# Interface swaps in a nanobody against mouse CEACAM5

Target, the Ig-like V-type domain of mouse cell adhesion molecule CEACAM5: QVKIESLPRNVAVGKSVLFLVHNFPEVFRAFSWYKPAYKSHTSKIVEYHRFTDSATVGAAYRGIEVIFTNGSMVMIDVTEDDAGFYMLEILREDFKVEKAYVQLHVN

Starting binder, a 116-residue nanobody (VHH): QLQLVESGGGLVQAGGSLRLSCTASGSILAMGWFRQGPGKEREFVAYIFLINGMKYYADSVKGRFTISRDNAKNTLYLQMNSLKSEDTAVYYCAARELYNPRDYVWGKGTRVTVSS

The two are predicted to dock like this:
């Protein structure tokens, strides 16, 4: 099962955080990161496409997000508004969708 | 201090191509392109993080524009194919400095006009 670890779990304003992804599938079609607000539906940050080895940005993209092909993401220069829940969505080779969640606390 | 020098803008017919260049110096975390059409806000076009080479695109240009970097020349390129009138804008090279990444450093811009 895909799992996400926040390193650190509590990040100071102005510092960086790594969302480290464990058990990422070796074969996949795409993955996307979201910052779902409690009631938001325009929360996509970025979507990586394996075929093109590149990403498309969503409405929540701030230009601080560095994604890696194993699904992991670094956010640099974090602000208080970055706190909250994040979701990784993986489109697998068989077109099944896998979701994983992580919470970021900002001090 | 980080300095950005753009070139390659011009007039082109719809369906045509242009290649923009941006030469940068200094310690760079990421580089990319934004654009601003008449009466519009500046909008993201494409970006590359130097640490891992990951490329990011606005949905409106994906598949038509390609960002690339020539490390030997310290030059960022934006290859723009299948141009549409909606692509008419001033294109700005932008970078985040490695040691002060909070704000973009901006070039002066290069004008691209796509005629129908």
């Amino acid at each position: 099962q895909v799992k996400i670890e926040s390193l650190p779990r509590n990040v100071a304003v102005g510092k960086s955080v790594l969302f480290l992804v464990h058990n990422f599938p070796e074969v996949f079609r795409a993955f996307s990161w979201y910052k779902p607000a409690y009631k938001s539906h325009t929360s996509k940050i970025v979507e990586y496409h394996r075929f093109t080895d590149s990403a498309t940005v969503g409405a929540a993209y701030r230009g601080i997000e560095v994604i890696f092909t194993n699904g992991s993401m670094v956010m640099i220069d974090v602000t208080e508004d970055d706190a909250g829940f994040y979701m990784l969505e993986i489109l697998r080779e068989d077109f099944k969708v896998e979701k994983a969640y992580v919470q970021l606390h900002v001090n | 201090q980080l300095q950005l020098v753009e070139s390659g803008g011009g007039l082109v017919q719809a369906g045509g191509s242009l290649r923009l260049s941006c030469t940068a110096s200094g310690s760079i975390l990421a580089m990319g392109w934004f654009r601003q059409g008449p009466g519009k806000e500046r909008e993201f076009v494409a970006y590359i993080f130097l640490i891992n080479g990951m490329k990011y695109y606005a949905d409106s240009v994906k598949g038509r524009f390609t960002i690339s970097r020539d490390n030997a020349k310290n030059t960022l390129y934006l290859q723009m194919n299948s141009l549409k009138s909606e692509d008419t804008a001033v294109y700005y090279c932008a970078a985040r400095e490695l040691y002060n990444p909070r704000d973009y450093v901006w070039g002066k811009g290069t004008r691209v006009t796509v005629s129908s």

All structures and outcomes here are computed predictions, and none has been measured. Numbering runs sequentially along each chain, without an antibody scheme.

The site is mostly strands and loops. It offers nonpolar and aromatic side chains (target Val46, Tyr48, Val57, Tyr61, Val66, Ile67, Phe68 and Ile76), accessible backbone around Ala55 to Val57 and Arg62 to Ile67, and the acidic Asp77. Each round swaps binder residues in the working design, meaning the best design so far.

## Round 1: p.Leu29Ile, p.Gly53Asn, p.Asp103Glu

Binder Leu29 grazes target Ile76, while Gly53 and Asp103 have no lasting partner on the target. In this variant, the predicted binding is about as strong as in the starting design, which stays.

Ile29 makes the same faint contact, and Asn53 and Glu103 remain unengaged. These swaps probably lie too far toward the margin to matter.

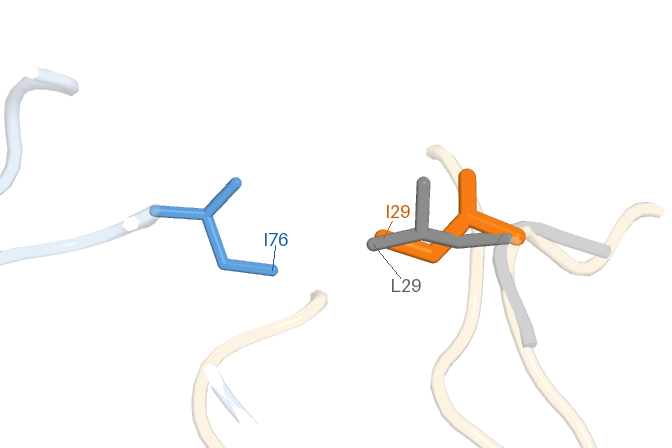
The p.Leu29Ile swap, with the old side chain gray, the new one orange and target Ile76 blue. Throughout, dashed lines are the polar contacts of just the one model drawn; the text follows the consensus of the predictions, so the two can differ.

## Round 2: p.Ala30Gly

Binder Ala30 makes no consistent contact with the target. The variant shows improved predicted binding and becomes the working design.

Gly30 makes none either, so contacts do not explain the gain. Removing the methyl group may let the nearby backbone settle differently.

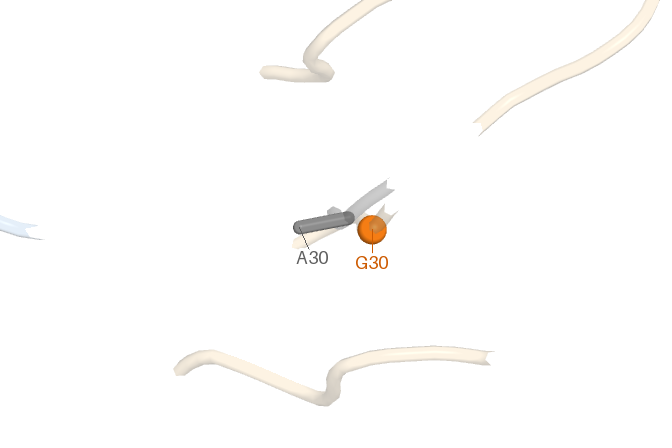
The p.Ala30Gly swap, with no target residue near enough to draw.

## Round 3: p.Leu29Ile, p.Gly30Ala, p.Met54Arg

Binder Leu29 now rests on target Ile76, Gly30 is unengaged, and Met54 lies against target Tyr48, Ile67 and Phe68. The predicted effect on binding is strongly unfavorable, and the swaps are dropped.

No reliable pose emerges, so the new contacts are unknown. Arginine would bring a charge to a largely nonpolar patch, a plausible cause, but the variant also undoes the helpful glycine.

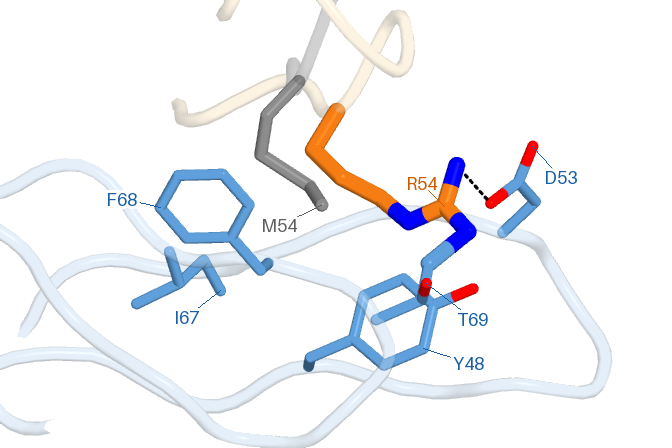
The p.Met54Arg swap with target Tyr48, Ile67 and Phe68.

## Round 4: p.Asn52Val, p.Lys55Leu, p.Tyr56Arg

Binder Asn52 hydrogen-bonds to the backbone of target Ile67 and touches Phe68. Binder Lys55 pairs backbone to backbone with target Ala55. Binder Tyr56 nestles among target Val46, Val57, Tyr61 and Ile67, hydrogen-bonding to the backbone of Glu65 and Ile67. In this variant, modelled binding is far weaker than in the working design, which is kept.

The variant cannot be placed with confidence. Trading a well-fitted ring for a flexible, charged chain is the likeliest cause, though valine also lacks asparagine's hydrogen-bonding amide.

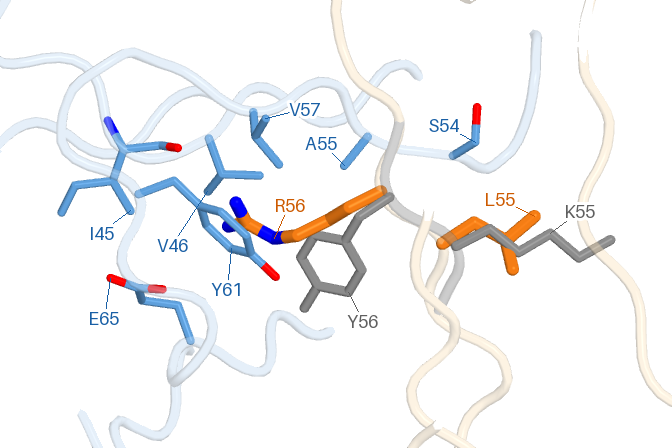
The p.Tyr56Arg and p.Lys55Leu swaps laid onto the earlier pose, with target Val46, Ala55, Val57 and Tyr61.

## Round 5: p.Met54Asp

Binder Met54 covers target Tyr48, Ile67 and Phe68. The variant shows greatly reduced predicted binding and is set aside.

There is no dependable pose to inspect, but this time the loss belongs to one position. Aspartate is short and costly to strip of water, so it probably cannot replace methionine on this hydrophobic surface.

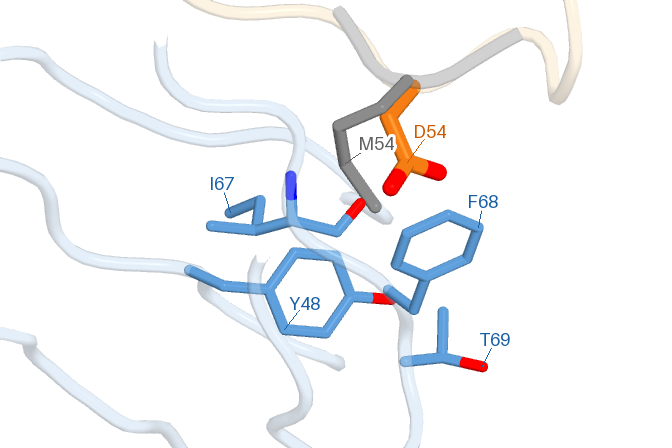
The p.Met54Asp swap laid onto the earlier pose, with target Tyr48, Ile67 and Phe68.

## Round 6: p.Asp103Gly

Binder Asp103 has no persistent contact with the target. The swap is predicted to be favorable for binding, and Gly103 joins the working design.

The glycine gains no contact, leaving the cause open. Glutamate here was part of a neutral variant in round 1, so losing the charge or freeing the backbone could be what helps.

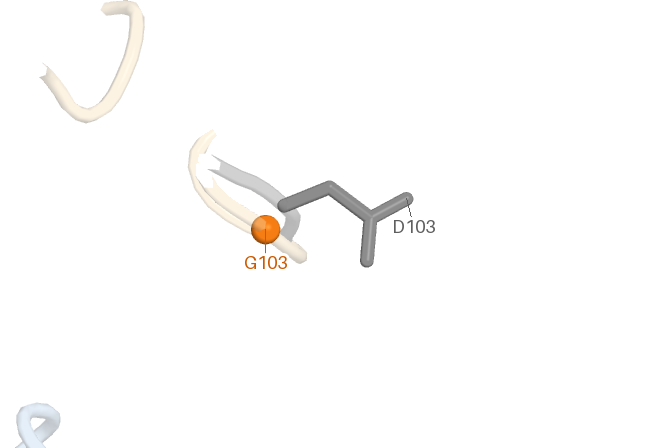
The p.Asp103Gly swap, with no target residue in drawing range.

## Round 7: p.Phe49Met, p.Pro101Ile, p.Arg102Asn

Binder Phe49 sits on target Val66, Pro101 brushes target Ile76, and Arg102 lies against target Asp77 in a salt bridge. In this variant, binding is expected to be much weaker than in the working design, so nothing carries forward.

Met49 still meets target Val66 and Ile101 presses on target Ile76 and Asp77, but Asn102 hardly reaches that aspartate. Losing the aromatic ring, the salt bridge or proline's rigidity could each outweigh the added packing.

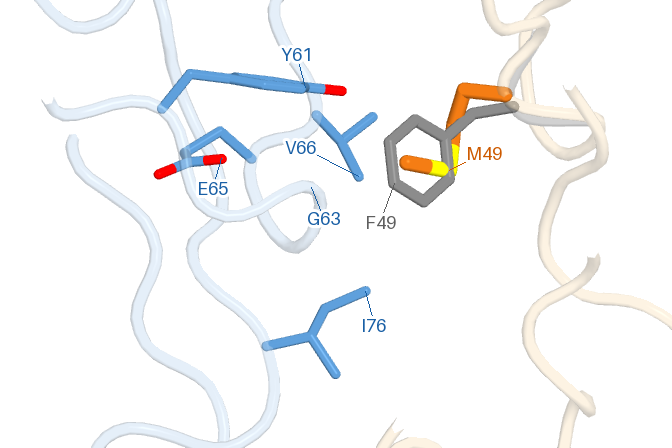
The p.Phe49Met swap with target Tyr61, Val66 and Ile76.

## Round 8: p.Ile51Val

Binder Ile51 only skims target Val66. The variant shows essentially unchanged predicted binding, and Ile51 stays.

Val51 lightly touches target Val66 and Phe68. Elsewhere, binder Asp59 gains contact with target Thr56, and binder Lys62 hydrogen-bonds to target His49 and Thr56. These additions seem to bring little net benefit.

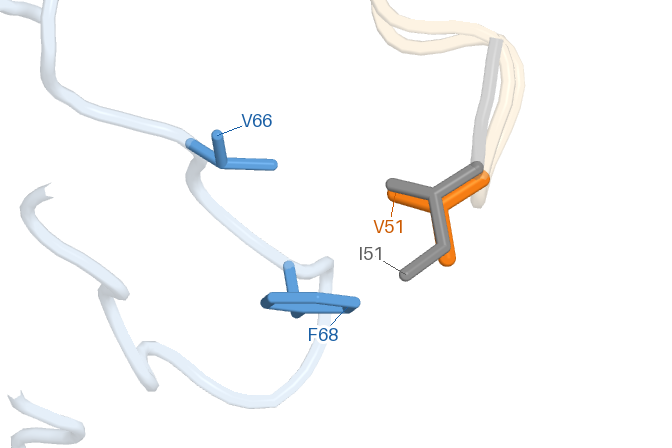
The p.Ile51Val swap with target Val66 and Phe68.

## Round 9: p.Ile28Val, p.Phe49Trp, p.Asn100Asp

Binder Phe49 rests on target Val66, while Ile28 and Asn100 have no regular partners. The predicted effect on binding is favorable, and all three swaps enter the working design.

Trp49 keeps target Val66, reaches Ile76 and hydrogen-bonds to the backbone of Glu65. Binder Val28 and Asp100 stay unengaged. Target Thr56 gains packing from binder Asp59, and its contact with binder Lys62 becomes a hydrogen bond. Tryptophan's broader ring is the likeliest source of the gain, although it is not tested alone.

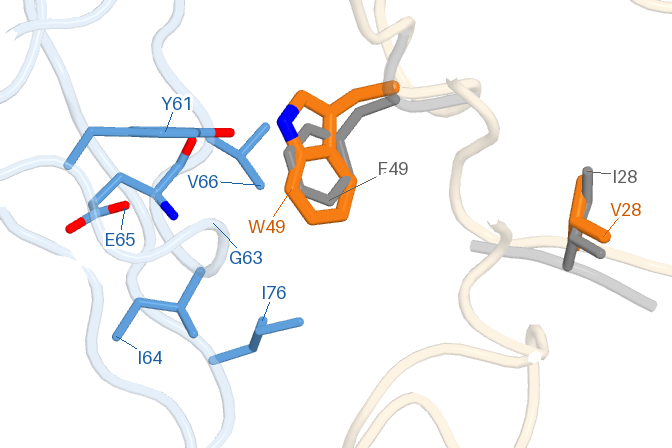
The p.Phe49Trp and p.Ile28Val swaps with target Glu65, Val66 and Ile76.

## Round 10: p.Trp49Tyr, p.Met54Ile, p.Arg102His

Binder Trp49 spans target Glu65, Val66 and Ile76, Met54 covers target Tyr48, Ile67 and Phe68, and Arg102 leans on target Asp77. In this variant, computed binding is weaker than in the working design, which stands.

Tyr49 keeps target Val66, loses Ile76 and moves its hydrogen bond to the Gly63 backbone. Ile54 retains methionine's partners, and His102 touches and hydrogen-bonds to target Asp77. The smaller ring at 49 may be responsible, but the effects cannot be separated.

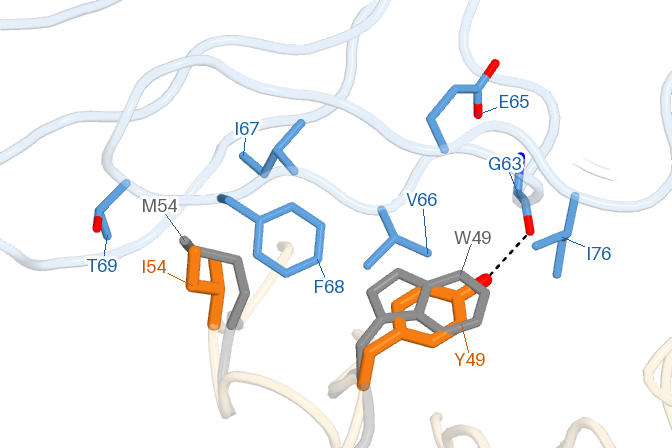
The p.Trp49Tyr and p.Met54Ile swaps with target Gly63, Val66, Ile67, Phe68 and Ile76.

## Round 11: p.Arg102Gly

Binder Arg102 lies against target Asp77, by now without its earlier salt bridge. The variant shows about the same predicted binding and is not adopted.

Gly102 scarcely reaches the aspartate. Binder Tyr56 also stops packing against target Ile67, and binder Lys62 loses its hydrogen bond to target Thr56. The arginine appears dispensable in this design, perhaps because its contact is peripheral.

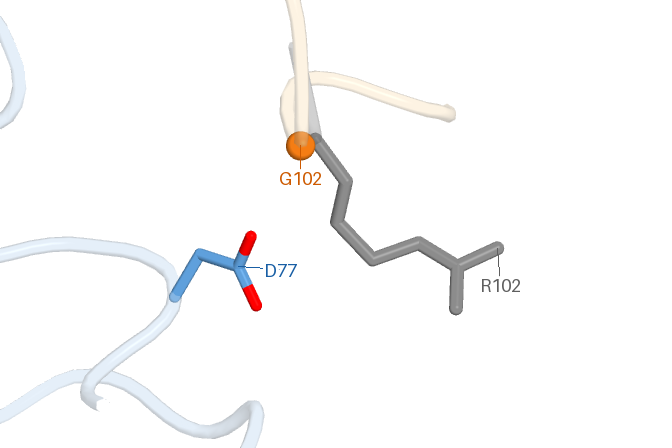
The p.Arg102Gly swap with target Asp77.

## Round 12: p.Asp100Asn

This swap reverts binder Asp100, which has no stable target contact. No clear effect on binding is predicted, and Asp100 stays.

Asn100 is equally unengaged, suggesting this position contributed little in round 9. The hydrogen bonds from binder Trp49 to target Glu65 and binder Lys62 to target Thr56 disappear, so neither looks essential.

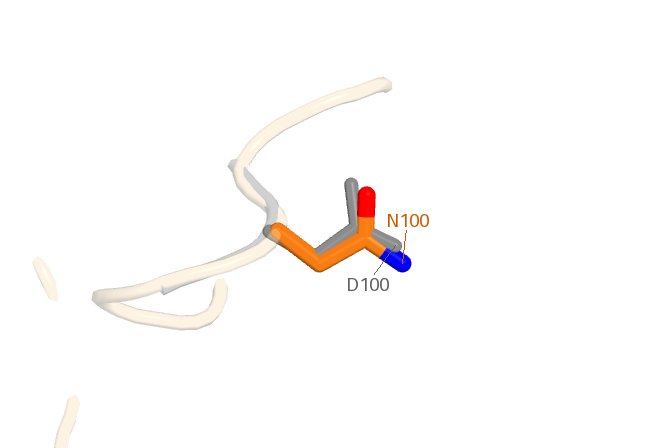
The p.Asp100Asn swap, with no target residue close enough to show.

## Round 13: p.Tyr56Asn

Binder Tyr56 fits among target Val46, Ala55, Val57, Tyr61 and Ile67 and hydrogen-bonds to the backbone of Glu65 and Ile67. In this variant, predicted binding is weaker than in the working design, so tyrosine stays.

Asn56 touches target Val57 and hydrogen-bonds to Tyr61, but the other contacts are gone. Asparagine seems too short to fill the nonpolar hollow and reach the backbone beyond it.

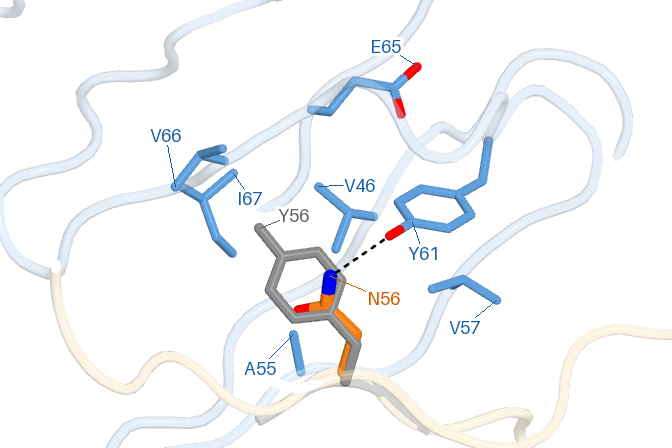
The p.Tyr56Asn swap with target Val46, Val57, Tyr61, Glu65 and Ile67.

## Round 14: p.Asn52Val, p.Tyr56Trp, p.Arg96Ser

Binder Asn52 engages target Ile67 and Phe68, and Tyr56 fills the hollow beside target Val57. Binder Arg96 hydrogen-bonds to the backbone of target Gly63 and lies along Ile76. The variant shows sharply reduced modelled binding and is discarded.

The nanobody takes a different pose. Val52 meets target Glu47 and Thr56, Trp56 meets target His49, Leu91 and Phe95, and Ser96 hydrogen-bonds to target Glu89 and Lys99. Replacing several side chains that grip the target backbone probably undermines the original arrangement.

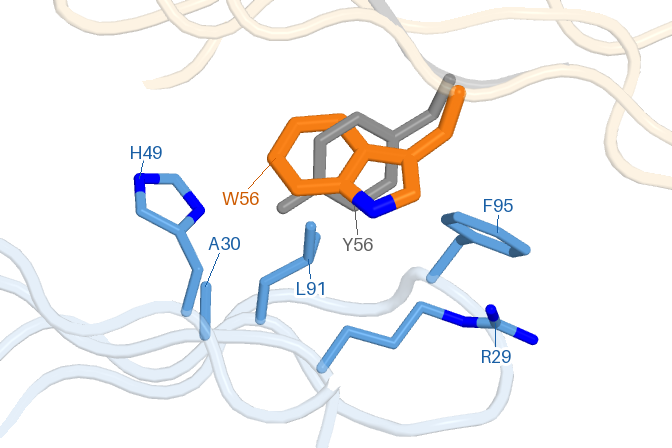
The p.Tyr56Trp swap, with the old binder laid onto the new pose beside target His49, Leu91 and Phe95.

## Round 15: p.Leu50Thr

Binder Leu50 has no sustained contact with the target. The predicted effect on binding is about neutral, and leucine is retained.

Thr50 also finds no partner, which may explain the tolerance. Binder Trp49 again loses its hydrogen bond to target Glu65, hinting that its packing matters more.

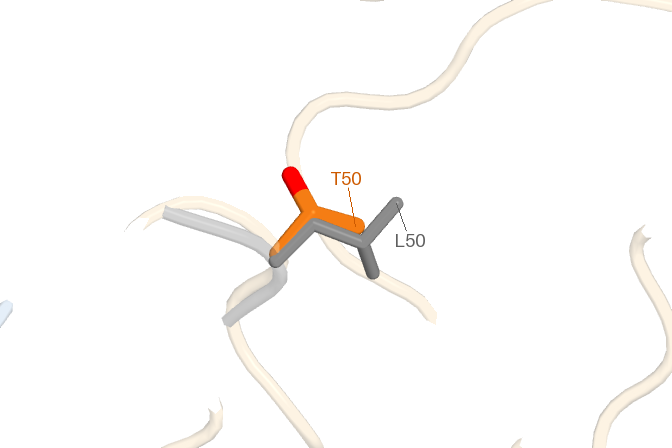
The p.Leu50Thr swap, with no target residue near enough to appear.

## Round 16: p.Tyr99Phe

Binder Tyr99 does not steadily engage the target. In this variant, binding is expected to be about as strong as in the working design, which remains unchanged.

Phe99 is likewise unengaged, so the lost hydroxyl probably has no role at the interface.

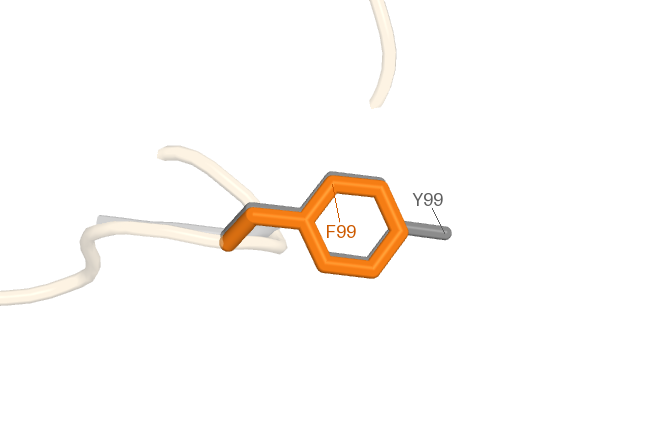
The p.Tyr99Phe swap, with no target residue within drawing distance.

## Round 17: p.Arg96Met

Binder Arg96 hydrogen-bonds to the backbone of target Gly63 and rests against Ile76. The variant shows greatly reduced predicted binding, and arginine stays.

No trustworthy pose is found. Methionine offers a long nonpolar chain but lacks the charged, hydrogen-donating tip, which suggests that the tip helps hold the complex together.

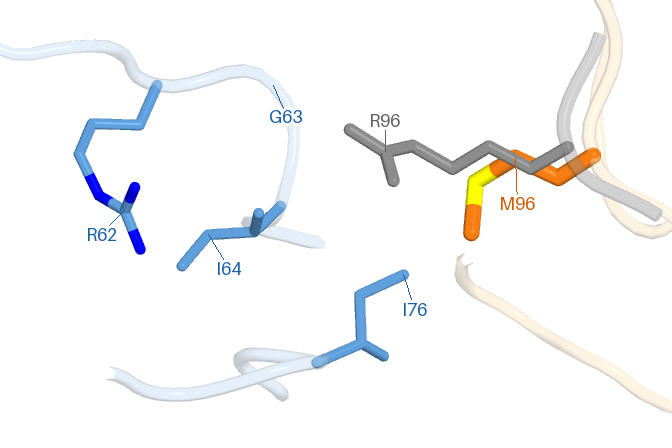
The p.Arg96Met swap laid onto the earlier pose, with target Arg62, Gly63, Ile64 and Ile76.

## The final design

The best design overall is the one from round 9: QLQLVESGGGLVQAGGSLRLSCTASGSVLGMGWFRQGPGKEREFVAYIWLINGMKYYADSVKGRFTISRDNAKNTLYLQMNSLKSEDTAVYYCAARELYDPRGYVWGKGTRVTVSS

It carries p.Ile28Val, p.Ala30Gly, p.Phe49Trp, p.Asn100Asp and p.Asp103Gly. Its predicted binding is far better than that of the starting design, and its interface is modelled with confidence.

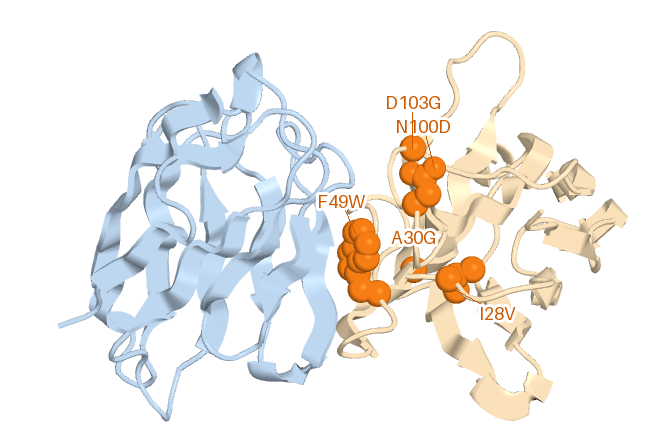
The final complex, with the target pale blue, the binder pale orange and side chains that differ from the start as orange spheres.

## What this target wants from a binder

The predictions favor a binder that covers nonpolar patches while hydrogen-bonding to the target's backbone. Tyrosine at binder position 56 does both, as does arginine at 96. Position 54 suits a hydrophobic chain such as methionine over target Tyr48, Ile67 and Phe68. Position 49 appears to prefer a broad aromatic, with tryptophan spanning target Val66 and Ile76.

Binder Lys55 and Tyr57 pair with the backbone of target Ala55 and Val57, while binder Phe44 and Asn52 add contacts, though none of these is tested alone. The predictions also favor glycine at binder positions 30 and 103, for reasons the contacts do not reveal, and tolerate the single swaps tried at 50, 51, 99, 100 and 102.

They argue against charge at 54, a short polar residue at 56, removing arginine's polar tip at 96, and replacing several backbone-binding side chains at once.